Mutating a nanobody against a DUF4754 protein

The target was a DUF4754 domain-containing protein from Enterobacterales.

Target sequence: MSTLFIEAFNALLQRYHFAVSGGFTREEQARFTLQKGLESAVVVAYSCEDTDSAVELQKHVKELIDGNAIPQPI

Starting nanobody, numbered sequentially rather than by an antibody scheme: EVKLVESGGGLVQPGGSLRLSCAASGFSISDYLFGWYRQTPGKQRDLVADINVRGNTYYGDSVKGRFTISRDNTKNTVYLQMNSLKPEDTAVYYCAALNVRDFSKVYWGQGTQVTVSS

A model of the two together, with the target as the first chain:
């Protein structure tokens, strides 16, 4: 992934962890918010013609939809 | 022991300014992501601003153009400059931190009260 999308990915993960740790949202809600943020990032990556970043972000979206572990930061 | 301490809150008139500080001890902030959150009674905490290790910033829509987050690694402190304050900015302000290498542990400060009232 290009640097722009790596930073966006890590920022979305940061917000997930702040939300769950702060106790102001349930993990399932924070997971859904993370999923929606990543889906938006996929749209932006395609709009920038950065297909490699879009494909990698889509893999993470699929993992979240499938109920798998939260991805690690890059 | 890792610790975050917010300071700089207080009572200010609408249109006034305050500068909040989040002083870190027990670790160097150079490898940490920071965020400012605020909470009013009965509501969930809202994201105000965040800053990454490279100095890239993000702001909530309601504070964009009025608030500035910054970091000073030499003073081991993160700041929130709040200008053009409005009554709706009244809240407890919390700083939070994450290590860039380990998102499993979030550190929270105890909060500082900001009250904007005529």
């Amino acid at each position: 992934m290009s640097t722009l999308f790596i930073e966006a990915f890590n920022a979305l993960l940061q917000r997930y962890h702040f939300a769950v740790s702060g106790g102001f949202t349930r993990e399932e809600q924070a997971r859904f918010t993370l999923q929606k943020g990543l889906e938006s990032a996929v749209v932006v990556a395609y709009s920038c013609e950065d297909t490699d970043s879009a494909v990698e972000l889509q893999k993470h979206v699929k993992e979240l939809i499938d109920g798998n572990a939260i991805p690690q930061p890059i | 022991e890792v610790k975050l301490v917010e300071s700089g809150g207080g009572l200010v008139q609408p249109g006034g300014s305050l500068r909040l500080s989040c002083a870190a001890s027990g670790f160097s902030i150079s490898d940490y992501l920071f965020g400012w959150y605020r909470q009013t009674p009965g509501k969930q905490r809202d994201l105000v601003a965040d800053i990454n290790v490279r100095g890239n910033t993000y702001y909530g829509d309601s504070v964009k153009g009025r608030f500035t987050i910054s970091r000073d690694n030499t003073k081991n402190t993160v700041y929130l400059q709040m200008n053009s304050l409005k009554p709706e900015d009244t809240a407890v302000y919390y700083c939070a931190a994450l290590n860039v290498r380990d998102f499993s542990k979030v550190y929270w400060g105890q909060g500082t009260q900001v009250t904007v009232s005529s």

Every structure and binding outcome described here came from computation, not from experiment.

The first candidate carried A97L in the binder's CDR3, and computed binding went down. The mutation replaced a methyl group with a larger, branched side chain. Neither version could be placed reliably on the target, so no contact explained the result. The starting design remained the current lead.

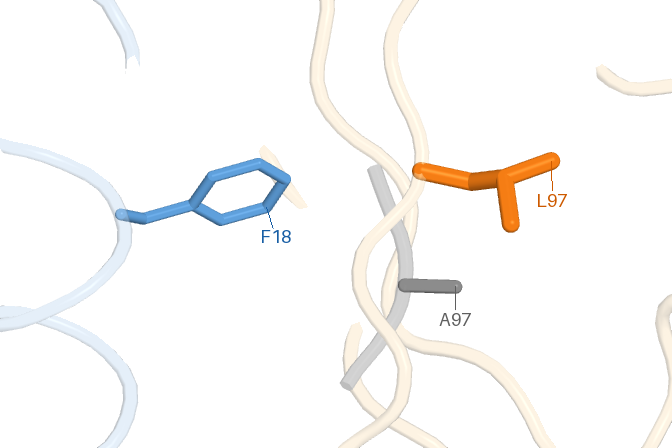
A97L is shown near target Phe18, with the old side chain gray, the new one orange and the target residue blue. Each close-up shows one of several predicted models, with close polar atoms joined by dashes; the discussion ignores those that don't recur across predictions.

R54S/A96D changed CDR2 and CDR3 together, and the predicted effect was negative. The pair removed a positive charge and added a negative one, but with the binding geometry still uncertain, neither could be singled out.

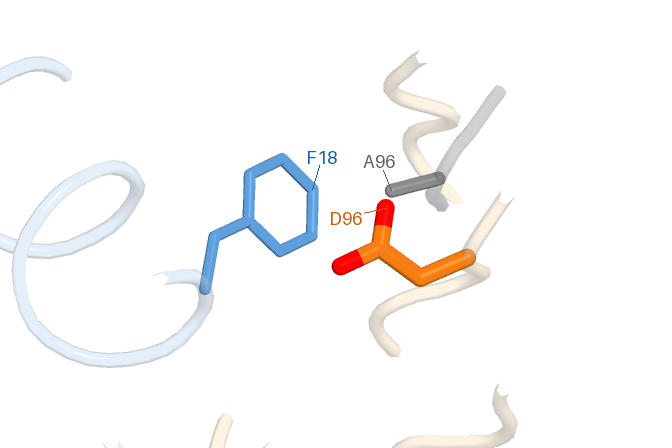
A96D is shown near target Phe18.

V100S, in CDR3, was predicted to stabilize the complex and became the current lead. The starting design had no dependable placement, and the new Ser100 made no consistent contact with the target. The benefit may therefore have been indirect, perhaps through the loop shape that a small polar residue allowed.

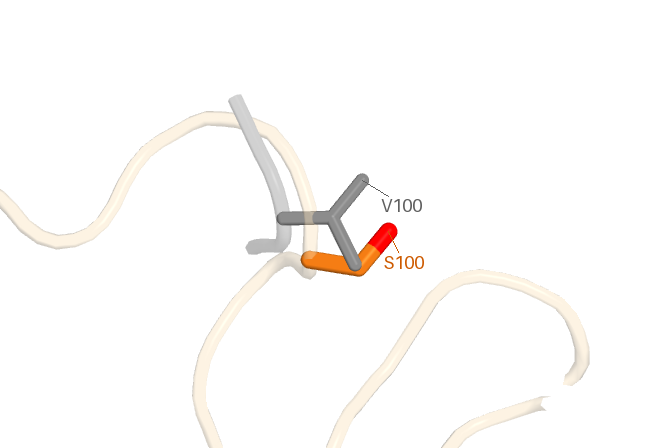
V100S is shown with no target residue close enough to draw.

With L98I/F103Y, computed binding went down. In the current lead, binder Leu98 lay against target Gln14 and Phe18, while binder Phe103 nestled among target Leu13, Gln14, His17 and Pro73. Moving a branch point and adding a hydroxyl may have disturbed this shared surface, but the candidate's position was too uncertain to tell.

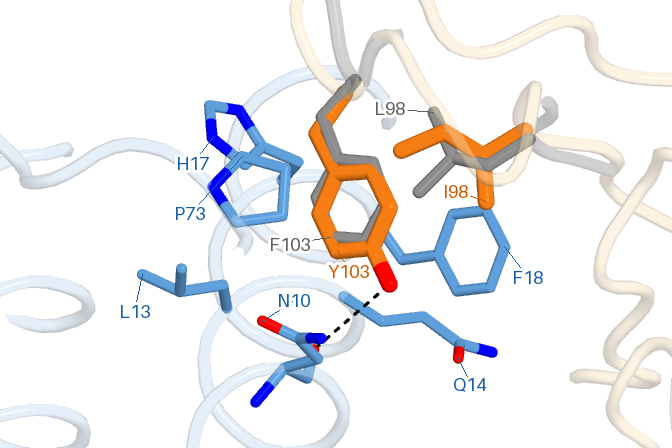
L98I/F103Y is shown with target Leu13, Gln14, His17, Phe18 and Pro73.

The L33R/L98I candidate was expected to be a much weaker binder. Leu33, in CDR1, had rested on target Gln14, as had binder Leu98, so two neighbors of one target residue changed at once. No reliable arrangement emerged, and the loss could not be assigned to either mutation.

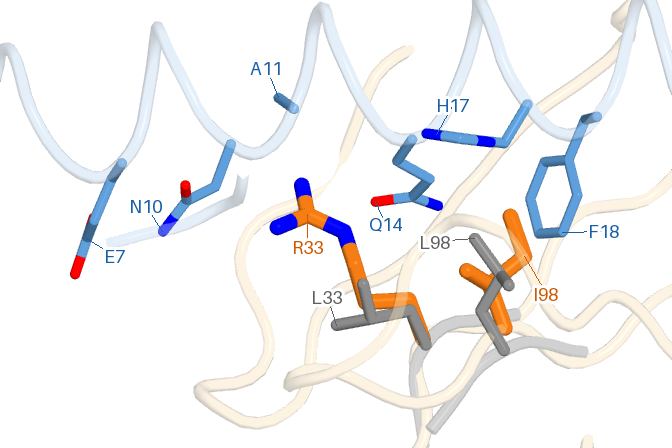
L33R/L98I is overlaid on the earlier pose, near target Glu7, Gln14 and Phe18.

L98Y/F103S had a strongly negative predicted effect. It put a large ring where binder Leu98 had met target Gln14 and Phe18, and removed the binder ring that had reached from the target helix to Pro73. Crowding at one site and a gap at the other were plausible causes, though the complex was poorly defined.

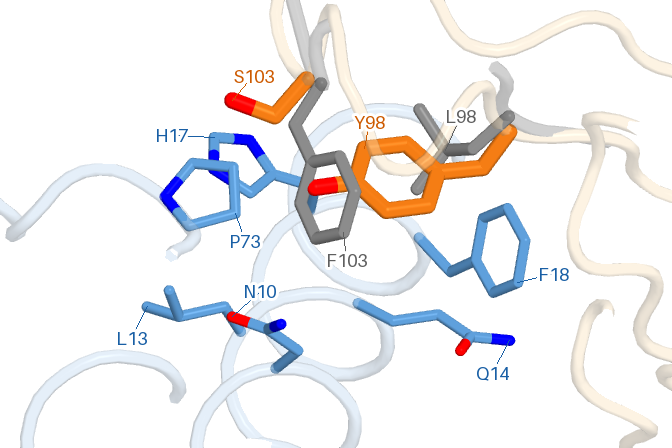
L98Y/F103S is overlaid on the earlier pose, near target Gln14, His17, Phe18 and Pro73.

N56L/A96Y was predicted to destabilize the complex greatly. Asn56, in CDR2, had hydrogen-bonded to target Glu7, which a leucine side chain cannot do. Binder Ala96 had already touched target Phe18, suggesting little room for tyrosine. Without a trustworthy placement, both explanations remained inferences.

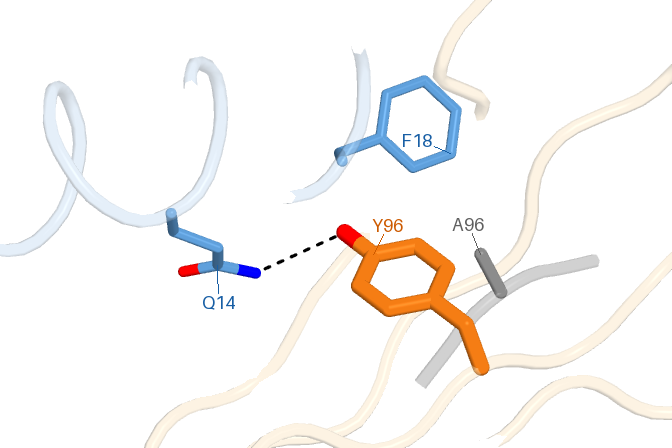
A96Y is shown with target Gln14 and Phe18.

F103Y on its own was expected to hurt. Tyrosine differs from phenylalanine by only a hydroxyl, yet the candidate no longer settled clearly on the target. The site formed by target Leu13, Gln14, His17 and Pro73 may have lacked either the space or a hydrogen-bonding partner for that group.

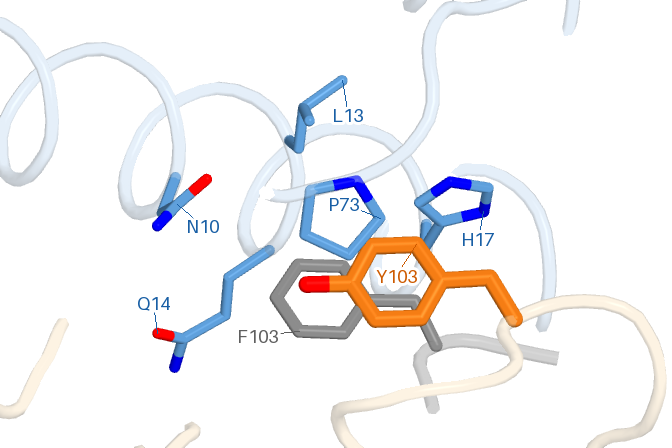
F103Y is shown with target Leu13, Gln14, His17 and Pro73.

With L33A/L98A, computed binding went up sharply, and this candidate became the current lead. Both leucines had leaned on target Gln14. Now binder Ala33 only grazed target Gln14 and Phe18, and binder Ala98 kept the contact with Phe18. Target Gln14 gained a hydrogen bond with the backbone of binder Phe34 and a contact with binder Asp50, while the backbone of binder Phe103 bonded to target Gln72. Binder Tyr37, Val106 and Trp108 lost contacts with target Phe24, His17 and Phe18, respectively. Smaller side chains apparently let the nanobody reseat, trading some packing for backbone hydrogen bonds.

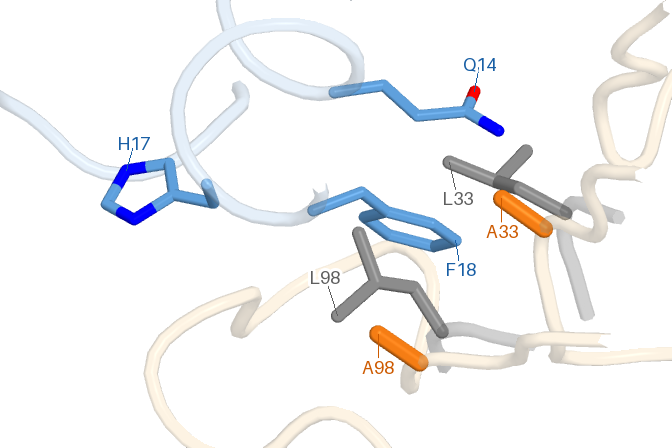
L33A/L98A is shown with target Gln14, His17 and Phe18.

D50E/A98L was expected to hurt considerably. In CDR2, Glu50 kept the salt bridge that Asp50 had made with target Arg15, but lay against that arginine instead of target Gln14. Binder Leu98 again touched target Gln14 as well as Phe18. Despite a few new contacts elsewhere, binder Phe34 and Asn56 lost their hydrogen bonds to target Gln14 and Glu7, and binder Leu47 left target Arg15. Either longer side chain could have shifted the fit.

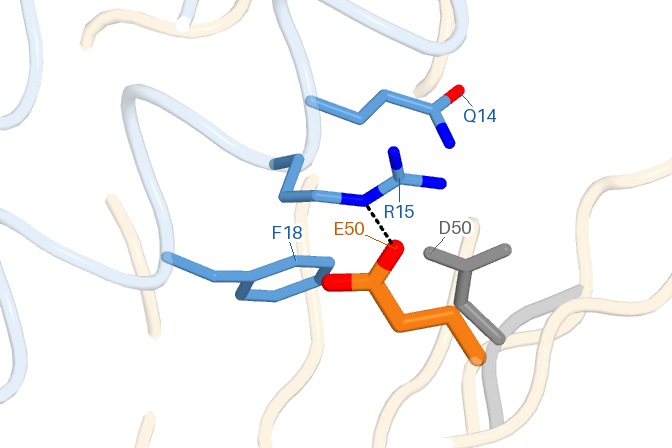
D50E is shown with target Gln14, Arg15 and Phe18.

The predicted effect of A33R/N56I was positive, making it the current lead. Where alanine had hardly reached the target, binder Arg33 formed a salt bridge with Glu7, lay along Asn10 and Gln14, and hydrogen-bonded to Gln14. Binder Ile56 only brushed target Glu7, giving up the asparagine's hydrogen bond. That glutamate also lost its salt bridge with binder Arg54 and gained packing from binder Asn52. Arginine's long stem and charged tip seemed well suited to this polar stretch of helix, although its contribution was not isolated.

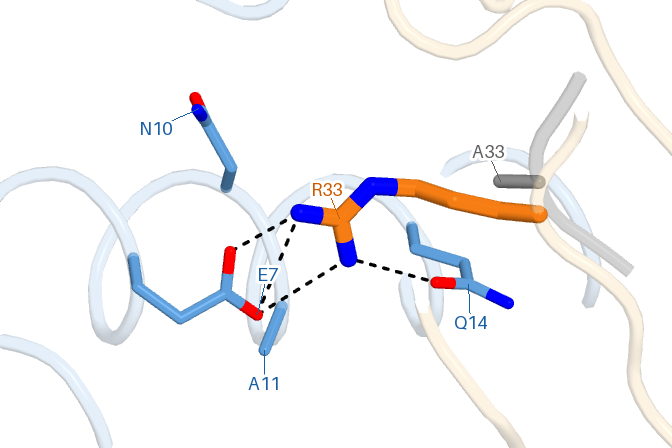
A33R is shown with target Glu7, Asn10, Ala11 and Gln14.

A98I sent computed binding far down. Binder Ala98 had touched only target Phe18, whereas isoleucine also reached Gln14 and His17. Meanwhile, target Gln14 lost its hydrogen bond to the binder's Phe34 backbone and its contact with binder Asp50, and binder Asn52 no longer lay against target Glu7. This single mutation suggested that bulk at position 98 bought local contacts at the cost of more valuable ones nearby.

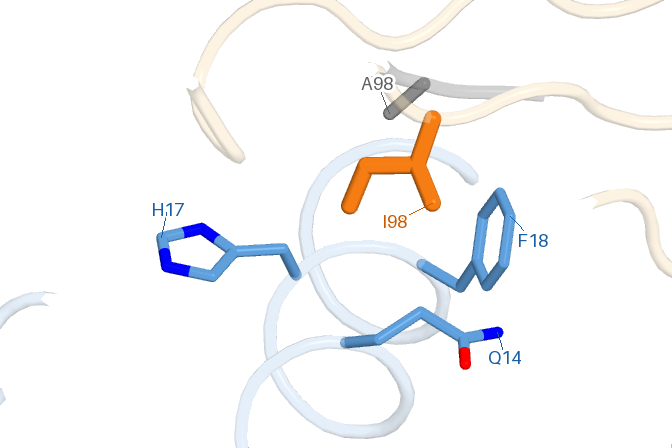
A98I is shown with target Gln14, His17 and Phe18.

The A98I/F103Y candidate was expected to be a far weaker binder. It enlarged both the binder residue beside target Phe18 and the ring between the target helix and Pro73. Its contacts could not be read reliably, but the result agreed with the earlier predictions for each mutation alone.

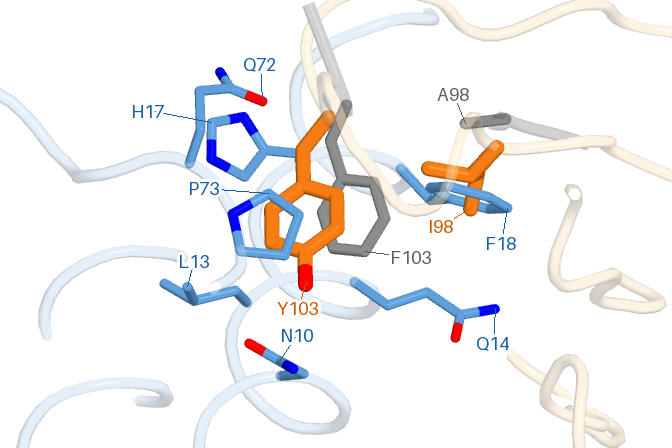
A98I/F103Y is overlaid on the earlier pose, near target Gln14, His17, Phe18 and Pro73.

R33W/R101L was predicted to destabilize the complex severely. Tryptophan could not replace the salt bridge from binder Arg33 to target Glu7, and its rigid ring may have fitted poorly along target Asn10 and Gln14. Arg101, in CDR3, had only skimmed target Pro73. The new arrangement was uncertain, leaving the two effects unresolved.

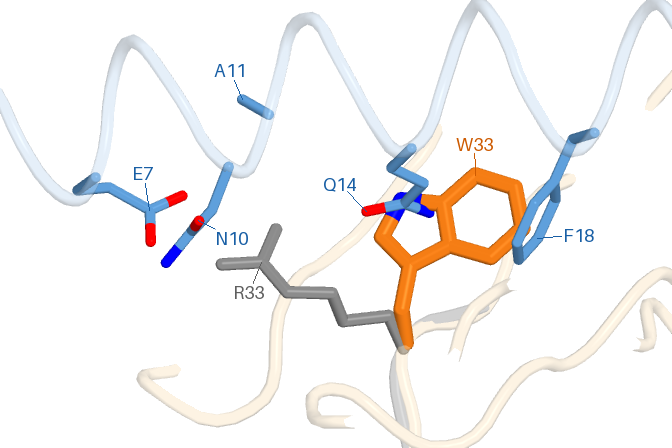
R33W is overlaid on the earlier pose, near target Glu7, Asn10 and Gln14.

F103Y was then made in the current lead, and its predicted effect was strongly negative. Binder Phe103 had retained its four packing partners and also bonded through its backbone to target Gln72. Tyrosine again left the complex ill-defined, suggesting that the reseated interface had no place for the hydroxyl either.

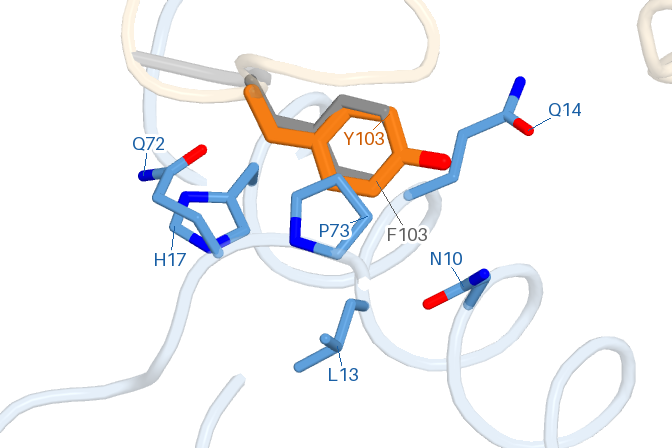
F103Y is overlaid on the earlier pose, near target Leu13, His17, Gln72 and Pro73.

With F103L, computed binding dropped steeply. Leucine kept the position hydrophobic but lacked the broad, flat face that had met target Leu13, Gln14, His17 and Pro73. No dependable placement was found. Together with the tyrosine results, this suggested that the site selected for shape as well as hydrophobicity.

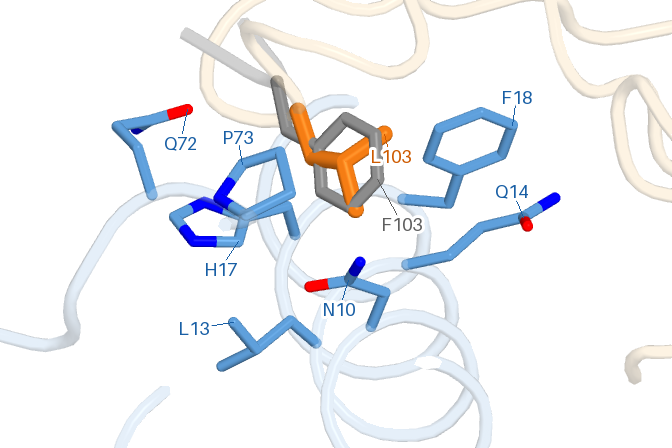
F103L is overlaid on the earlier pose, near target Leu13, Gln14, His17 and Pro73.

D102G/V106L, in CDR3, was expected to hurt badly. Binder Asp102 had only lightly touched target Gln72 and Pro73, while binder Val106 had sat against target Phe18 and Ser21. Glycine may have loosened the loop, or leucine may have crowded the helix, but the model was too uncertain to decide.

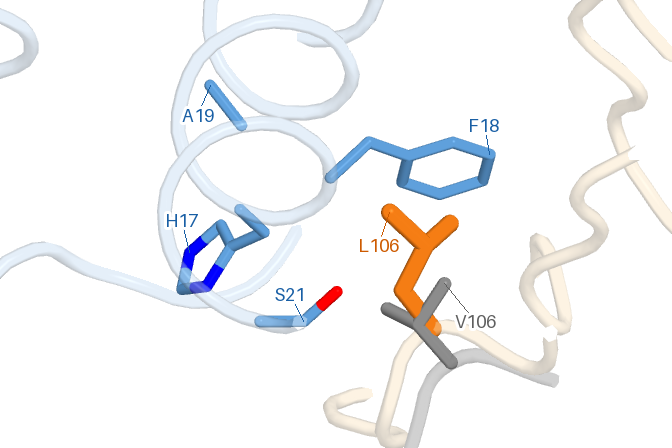
V106L is overlaid on the earlier pose, near target His17, Phe18 and Ser21.

R101Q had a large negative predicted effect. Binder Arg101 had made only a glancing contact with target Pro73, yet with glutamine the nanobody could not be positioned reliably. The contacts did not explain this, although a role for charge or loop shape was possible.

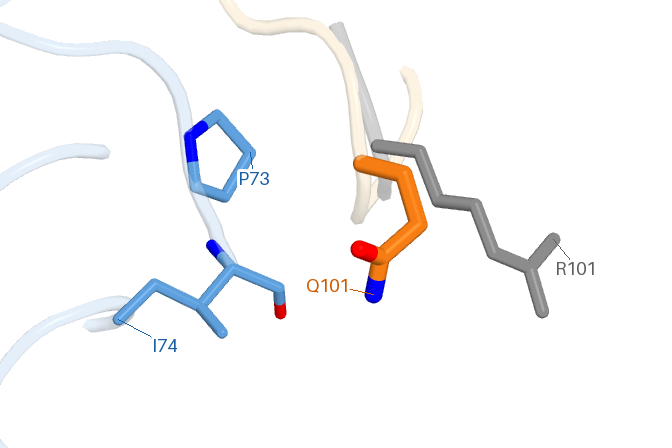
R101Q is overlaid on the earlier pose, near target Pro73 and Ile74.

The R33S/A98V candidate was expected to be a much weaker binder. Ser33 kept a hydrogen bond to target Gln14 but lost the arginine's packing and its salt bridge to target Glu7, which paired with binder Arg54 again. Binder Val98 still touched target Phe18. As with A98I, binder Phe34 and Asp50 lost their hold on target Gln14, so even valine may have been too large, though the serine could also have contributed.

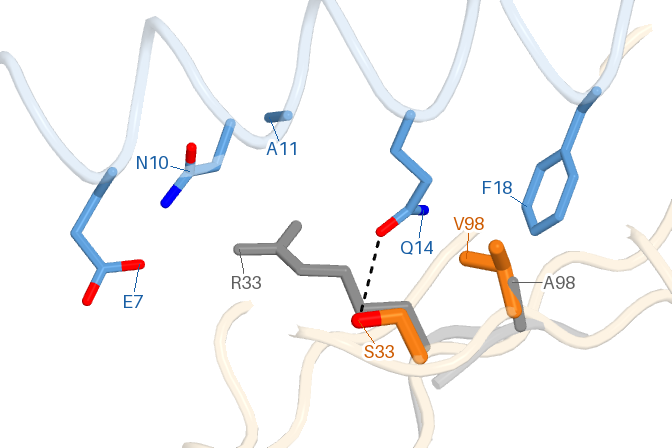
R33S/A98V is shown with target Glu7, Asn10, Gln14 and Phe18.

The best design overall was the A33R/N56I candidate, which differed from the start by L33R/N56I/L98A/V100S. It was expected to be a far stronger binder than the starting nanobody, and its interface was modelled with confidence.

Final sequence: EVKLVESGGGLVQPGGSLRLSCAASGFSISDYRFGWYRQTPGKQRDLVADINVRGITYYGDSVKGRFTISRDNTKNTVYLQMNSLKPEDTAVYYCAAANSRDFSKVYWGQGTQVTVSS

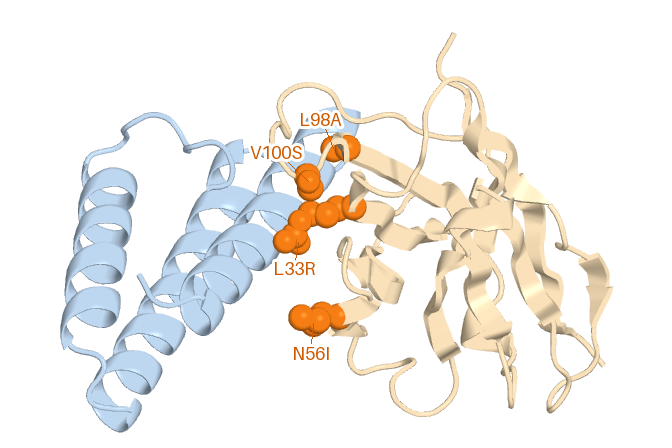
The whole final complex is shown with the target pale blue, the binder pale orange and the side chains that differ from the start as orange spheres.

Taken together, the predictions favored a binder that met the polar part of the target helix with complementary charges and hydrogen bonds. Binder Arg33 and Asn52 engaged target Glu7, and binder Asp50 paired with target Arg15, which binder Leu47 and Tyr58 also touched. Target Gln14 bonded to both binder Arg33 and the Phe34 backbone.

Around target Phe18, the predictions favored small nonpolar side chains: alanine at binder position 98 and, less certainly, alanine at 96 and valine at 106. Position 103 did best with phenylalanine, set between the target helix and Pro73, while its backbone and that of binder Ser104 bonded to target Gln72. The unmutated framework residues Tyr37, Gln44, Arg45 and Trp108 gathered around target Phe24.

The predictions disfavored added bulk at binder position 98, tyrosine or leucine at 103, and the paired mutations that removed Arg33. They also preferred serine to valine at 100 and arginine to glutamine at 101, so CDR3 residues with little target contact still mattered to computed binding.